# A nanobody against a cyanobacterial cold shock domain

A loop glutamine, able both to give and to accept hydrogen bonds, marked this site on a cold shock domain-containing protein from Cyanophyceae. Nearby lay charged loops and hydrophobic strand residues. All structures and binding effects here were computed, and none was measured.

Target sequence: MHKGKLTVWKDDKGFGFIKPEKGGQEVFIHITALKNSNQRPKVGETIYYQIAVEKNGKLRAKSALIEGDISQPKSSGFFWL

Starting nanobody: QVQLQESGGGLVQAGGSLRLSCAASGQTSSISLLGWFRQAPGKEREFVALIRVVSGDTYYADSVQGRFTISRDNAETTVYLQMNSLKPEDTAVYYCAAQPLTRYYPDEPYFYWGQGTQVTVSS

In silico complex, binder last:
């Protein structure tokens, strides 16, 4: 699990970029990587994410969570399934 | 500008090993991602292994996971691909690739490419 800060969010297009905590190139994130989040993404938020590498070698975030969503479960019944 | 030069290709029997090297020159401080792609005859070029320069994180195509290892020289301008347990389907031209330290959009190609080195694995 990687950690970074959302530095760009283009709300009308549904994508942005994450600056990794370890530094280096920013990682592309599409809103579909945040489908488990009820929060609207905002620049400055901490994002936990995995990296998918496409067949063409391009990297993007997947299975991403905004910090805060991790500490406040949406439903206790859901997490037991 | 970044220039990439591969070396270490050749003919090897199935089950054998080979080590590829790629030397980067020019504006190398701008490189954020280094790695290897390959292209077999009649196929599209495909991702093999990548390493992020700053973090050292590595990524492998499923077809080579556990058999190939990407690494970097501590002096930082050379990237290696150690290829073990080689199979005939690994036969391809192998290309070194570098991506600059810039924001990366998925629909834009940002790799610099080497000239390629032939790897041939005989059965």
């Amino acid at each position: 699990m990687h950690k970074g800060k959302l530095t760009v969010w283009k709300d009308d297009k549904g994508f942005g970029f994450i600056k990794p905590e370890k530094g280096g190139q920013e990682v592309f994130i599409h809103i579909t990587a945040l489908k488990n989040s009820n929060q609207r993404p905002k620049v400055g938020e901490t994002i936990y994410y995995q990296i998918a590498v496409e067949k063409n070698g391009k990297l993007r975030a997947k299975s991403a969570l905004i910090e805060g969503d991790i500490s406040q479960p949406k439903s206790s019944g859901f997490f037991w399934l | 500008q970044v220039q990439l030069q591969e070396s270490g290709g050749g003919l090897v029997q199935a089950g054998g090993s080979l080590r590829l090297s790629c030397a980067a020159s020019g504006q190398t401080s701008s490189i954020s991602l280094l790695g290897w792609f390959r292209q077999a005859p009649g196929k599209e070029r495909e991702f093999v292994a990548l390493i992020r320069v700053v973090s050292g994180d590595t990524y492998y195509a499923d077809s080579v996971q556990g058999r190939f290892t990407i690494s970097r020289d501590n002096a930082e301008t050379t990237v290696y691909l150690q290829m073990n347990s080689l199979k005939p389907e690994d036969t391809a031209v192998y290309y070194c690739a570098a991506q600059p330290l810039t924001r990366y959009y998925p629909d834009e190609p940002y790799f610099y490419w080497g000239q390629g080195t032939q790897v041939t694995v005989s059965s």

Numbering is sequential along each chain, not an antibody scheme. Each variant was built on and compared with the running best, initially the starting nanobody, and its changes were kept only if it took that place.

## 1. R103Y

R103Y, in CDR3, was disfavored by the calculation. Arg103 had lain against target Phe17 and formed a salt bridge with target Glu26. The variant had no reliable pose, perhaps because tyrosine cannot supply that charge pairing.

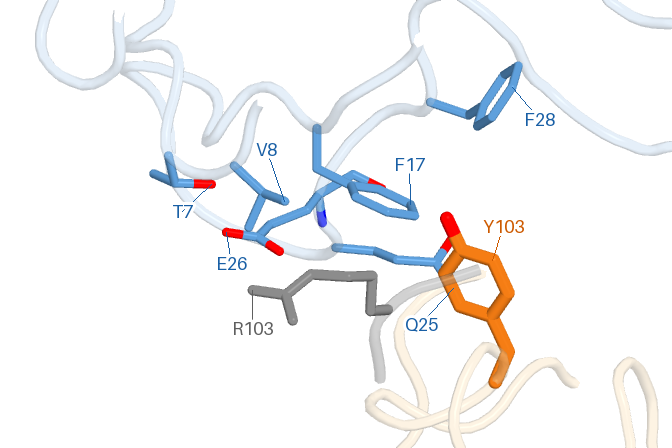
R103Y on the earlier pose near target Phe17 and Glu26, with the old side chain gray, the new orange and target residues blue. In every panel, a dashed line is a polar contact in that particular model; the text follows the consensus of the predictions, so the two can differ.

## 2. P100I and Y104S

The predicted effect of P100I with Y104S, both in CDR3, was negative. Pro100 had only grazed target Gln25, and Tyr104 target Phe17, yet the placement became uncertain. Losing proline's rigidity or tyrosine's bulk may have unsettled the loop.

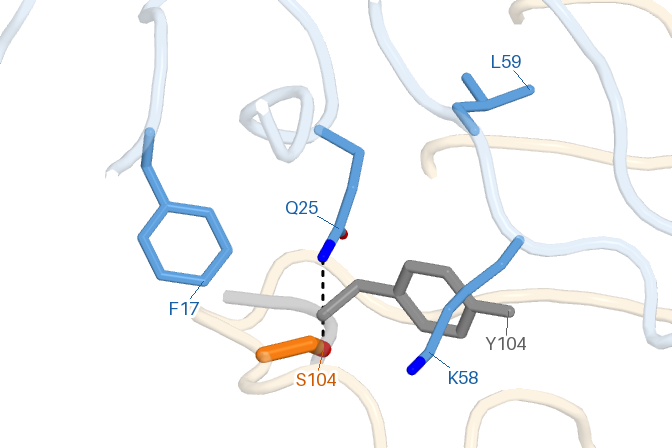
Y104S near target Phe17 and Lys58.

## 3. T102S

T102S, in CDR3, left the modelled interaction about the same. Thr102 had made a backbone hydrogen bond to target Gln25, which serine merely brushed. Neither that bond nor threonine's methyl group seemed essential here.

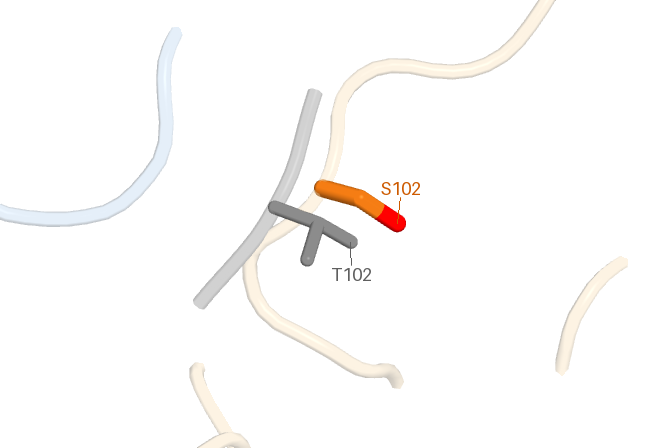
T102S, with no target residue close enough to draw.

## 4. L101Y

L101Y, in CDR3, was favored by the calculation and became the running best. Leucine had packed against target Gly24 and Gln25, whereas tyrosine made only faint contact with Gln25. The contacts did not explain the gain.

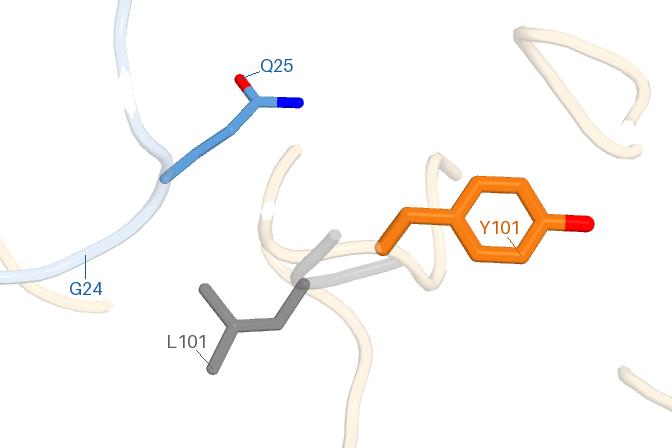
L101Y beside target Gly24 and Gln25.

## 5. Q99N

With Q99N in CDR3, the modelled interaction got weaker. Both amides only skimmed target Gln25, but framework Phe47 lost its backbone hydrogen bond to target Lys55. The shorter side chain may have shifted how the nanobody sat.

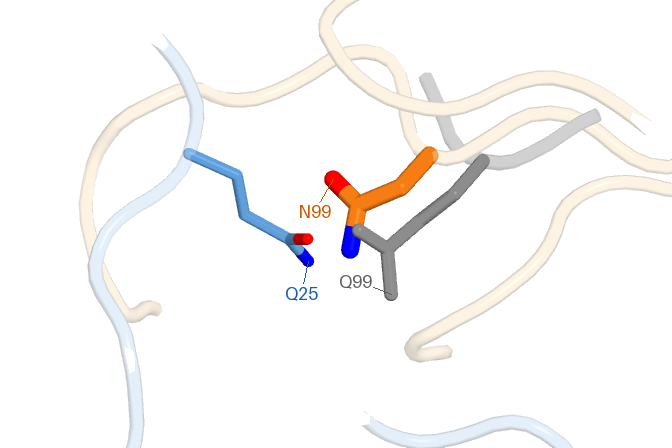
Q99N beside target Gln25.

## 6. S32A and Y59I

S32A in CDR1 and Y59I in CDR2 were together strongly disfavored by the calculation. Ser32 had rested on target Gln25, while Tyr59 covered the target's hydrophobic Ile51, Val53 and Leu59. No dependable pose remained, and this variant alone could not apportion the loss.

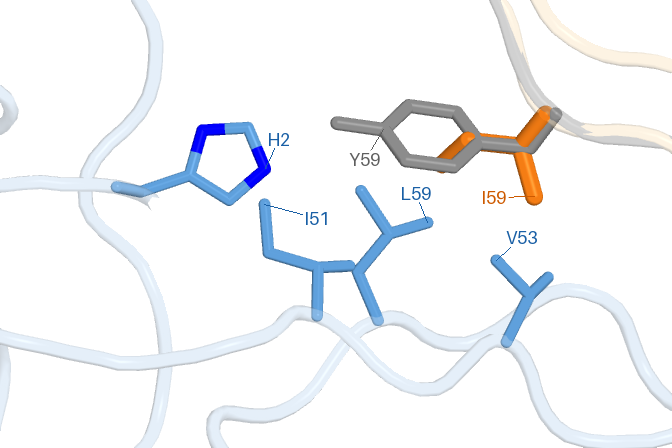
Y59I on the earlier pose, facing target Ile51, Val53 and Leu59.

## 7. Y110K

The predicted effect of Y110K, in CDR3, was neutral. Tyrosine had scarcely reached target Lys58, and lysine found no lasting partner. Contacts appeared elsewhere, including a salt bridge from binder Asp57 to target Lys22, without net benefit.

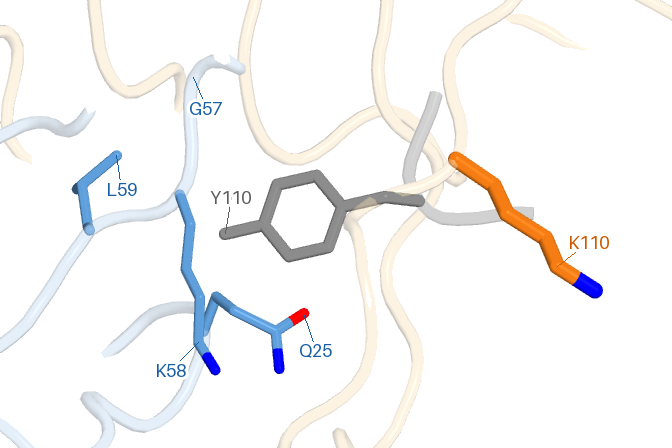
Y110K near target Gly57 and Lys58.

## 8. S32N and D57Y

S32N in CDR1 with D57Y in CDR2 made the modelled interaction much weaker. Ser32 had contacted target Gln25, and Asp57 had grazed target His2. The pose became unreliable, possibly because asparagine crowded Gln25 or because tyrosine removed a charge able to pair with target Lys22.

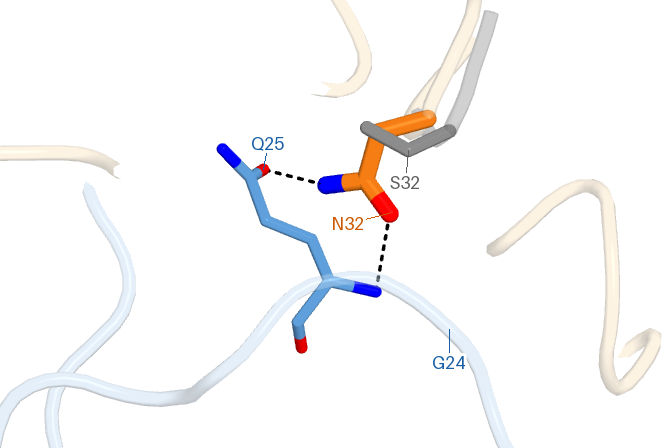
S32N beside target Gly24 and Gln25.

## 9. Y59V

Y59V, in CDR2, had a large negative predicted effect and yielded no trustworthy pose. Valine, although hydrophobic, was probably too short to span target Ile51, Val53 and Leu59 as the tyrosine ring had.

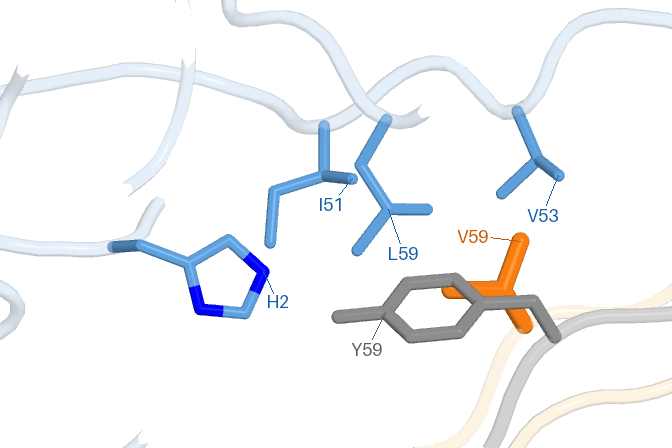
Y59V facing target Ile51, Val53 and Leu59.

## 10. Y59I

Y59I alone was strongly disfavored by the calculation, again without a settled pose. Like valine, isoleucine apparently could not replace the broad ring on the target's hydrophobic patch. This change could account for the loss in variant 6, leaving the effect of S32A unknown.

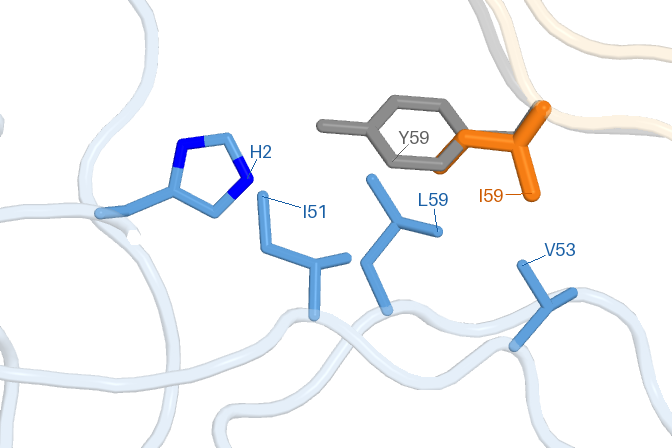
Y59I facing target Ile51, Val53 and Leu59.

## 11. S55W

The modelled interaction got weaker with S55W in CDR2. Serine had lightly touched target Lys22. Tryptophan packed against target Pro20 and Lys22 and hydrogen-bonded to the target's Gly23 backbone.

However, binder Phe47 and Arg52 lost their hydrogen bonds to the backbone of target Lys55 and Gln25, respectively, and binder Val54 left target Gly23. The bulky ring seemed to gain local contacts at the expense of the wider fit.

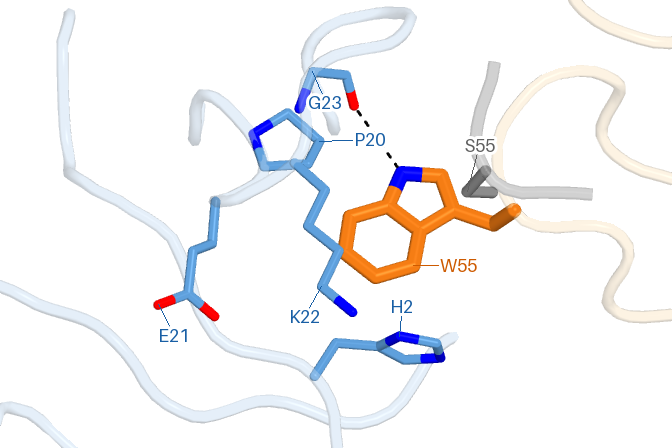
S55W near target Pro20, Lys22 and Gly23.

## 12. L50F

For L50F, in CDR2, the predicted effect was strongly negative, and the nanobody could not be placed with confidence. Leu50 had sat against target Gly57. Glycine lets a partner approach closely, which may have left little room for a rigid ring.

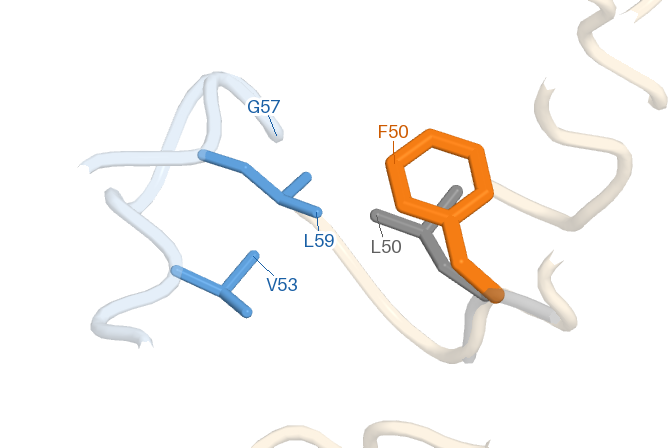
L50F on the earlier pose, near target Val53, Gly57 and Leu59.

## 13. L50A and Y59F

L50A with Y59F, both in CDR2, was heavily disfavored by the calculation. No credible pose remained to preserve Leu50's contact with target Gly57 or Tyr59's with the hydrophobic patch. Alanine may have left a gap, or the tyrosine hydroxyl may have mattered; the pair could not distinguish these.

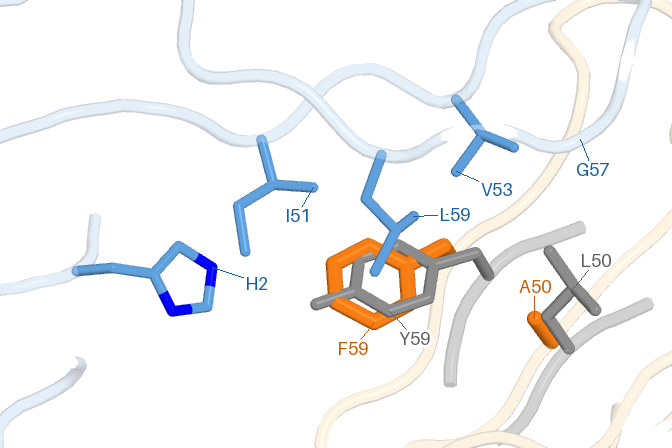
L50A and Y59F near target Ile51, Val53, Gly57 and Leu59.

## 14. R52D

R52D, in CDR2, made the modelled interaction stronger and became the running best. Arginine had hydrogen-bonded to the backbone of target Gln25 and leaned on target Leu59. Aspartate also bonded to that backbone, but packed against target Gly24.

Binder Leu33 gained contact with target Gln25, binder Arg103 packed against target Glu26, and binder Asp57 formed a salt bridge with target Lys22. A short hydrogen-bond acceptor may have let this target loop settle closer.

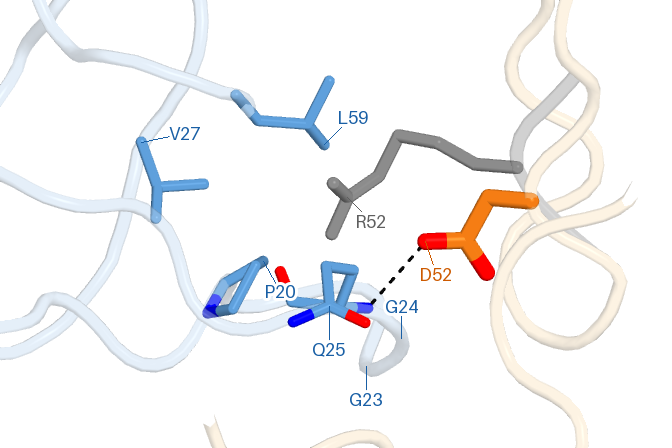
R52D near target Gly24, Gln25 and Leu59.

## 15. Y101L

The CDR3 reversion Y101L had essentially no predicted effect, so tyrosine stayed. Leucine packed against target Gln25, which tyrosine had only grazed, but binder Thr102 and Arg103 lost contacts with target Glu26, and binder Leu33 with target Leu59. These shifts may have cancelled out.

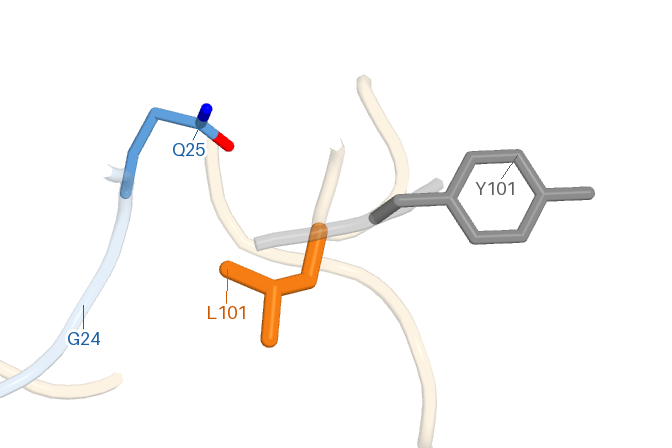
Y101L beside target Gly24 and Gln25.

## 16. L33A

L33A, in CDR1, was disfavored by the calculation. Leucine had spanned target Gln25 and Leu59, while alanine reached only Gln25. Among other rearrangements, binder Phe37 and Phe111 left target Gly57 as binder Phe47 moved onto it. Leucine probably filled a space that steadied the interface.

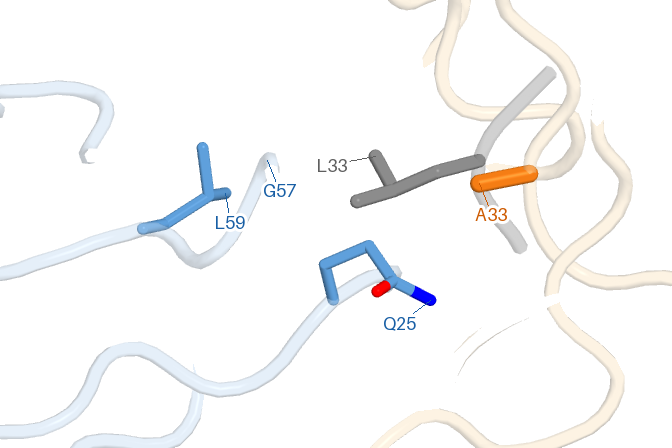
L33A near target Gln25 and Leu59.

## 17. Q99L and F111Y

The predicted effect of Q99L with F111Y, both in CDR3, was positive, making this the running best. Leu99 packed against target Gln25, which glutamine had barely reached. Tyr111 kept phenylalanine's contact with target Gly57 and added a hydrogen bond to its backbone, presumably through the new hydroxyl.

Binder Tyr101 also settled onto target Gly24 and Gln25, although binder Thr102 lost a backbone hydrogen bond with target Glu26. Neither change was tested alone, so the credit belonged to the pair.

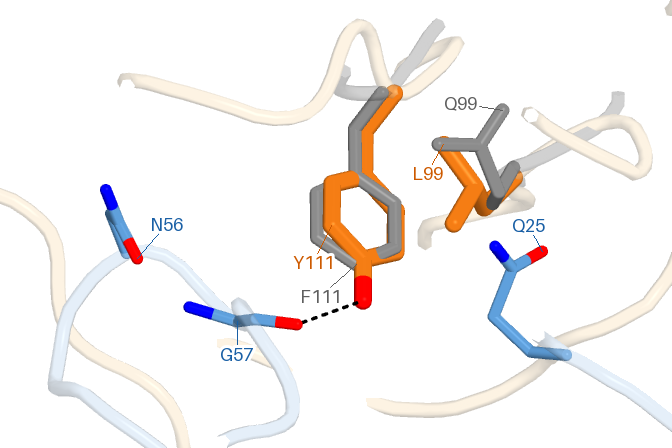
Q99L and F111Y near target Gln25, Asn56 and Gly57.

## 18. L33F and Y101L

With L33F in CDR1 and Y101L in CDR3, the modelled interaction got far weaker. Phe33 kept leucine's contact with target Leu59 but lost Gln25. Tyr101 had covered target Gly24 through Glu26 and hydrogen-bonded to Glu26, whereas leucine reached only Gly24. Binder Asp52 also lost its hold on that loop.

The neutral reversion in variant 15 cast suspicion on the bulkier Phe33, but Tyr101 had since gained contacts, so either change could have contributed.

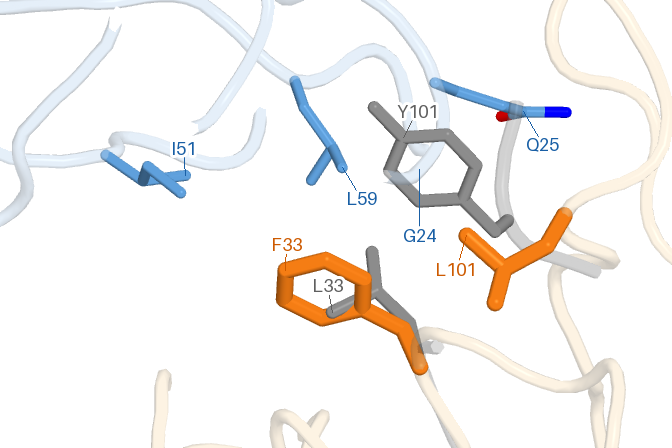
L33F and Y101L near target Gly24, Gln25 and Leu59, with the old binder laid onto the new pose.

## What the predictions favor

The overall best was variant 17, carrying R52D, Q99L, L101Y and F111Y. Its modelled interaction was much stronger than the starting nanobody's, with a confidently predicted interface.

Final nanobody: QVQLQESGGGLVQAGGSLRLSCAASGQTSSISLLGWFRQAPGKEREFVALIDVVSGDTYYADSVQGRFTISRDNAETTVYLQMNSLKPEDTAVYYCAALPYTRYYPDEPYYYWGQGTQVTVSS

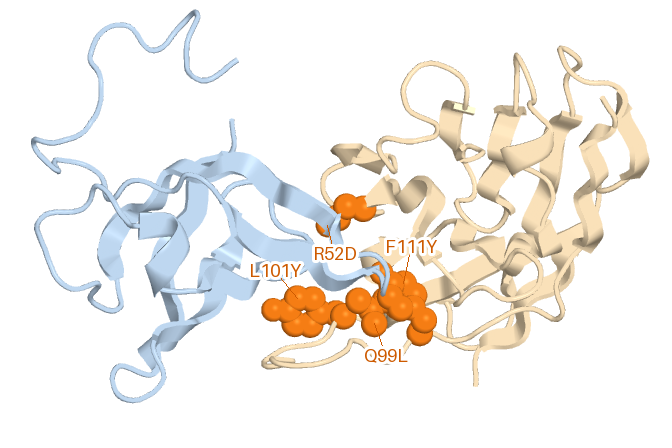
The final complex, with the target pale blue, the binder pale orange and changed side chains as orange spheres.

The predictions favored surrounding target Gln25: binder Asp52 bonded to its backbone, Ser32 to the glutamine as well, and Leu33, Leu99 and Tyr101 packed around it. Tyrosine's advantage at binder position 101 depended on the background.

The target's Ile51, Val53 and Leu59 patch suited the broad ring of binder Tyr59. Target Gly57 suited a medium-sized Leu50 and a hydrogen-bonding Tyr111, the latter tested only with Leu99. Opposite charges flanked the site, with binder Arg103 meeting target Glu26 and binder Asp57 meeting target Lys22, while framework Phe47 held the target's Lys55 backbone.

On the binder, the calculations argued against branched aliphatic residues at 59, bulky rings at 50 or 55, alanine at 33, asparagine at 99 and tyrosine in place of the charge at 103.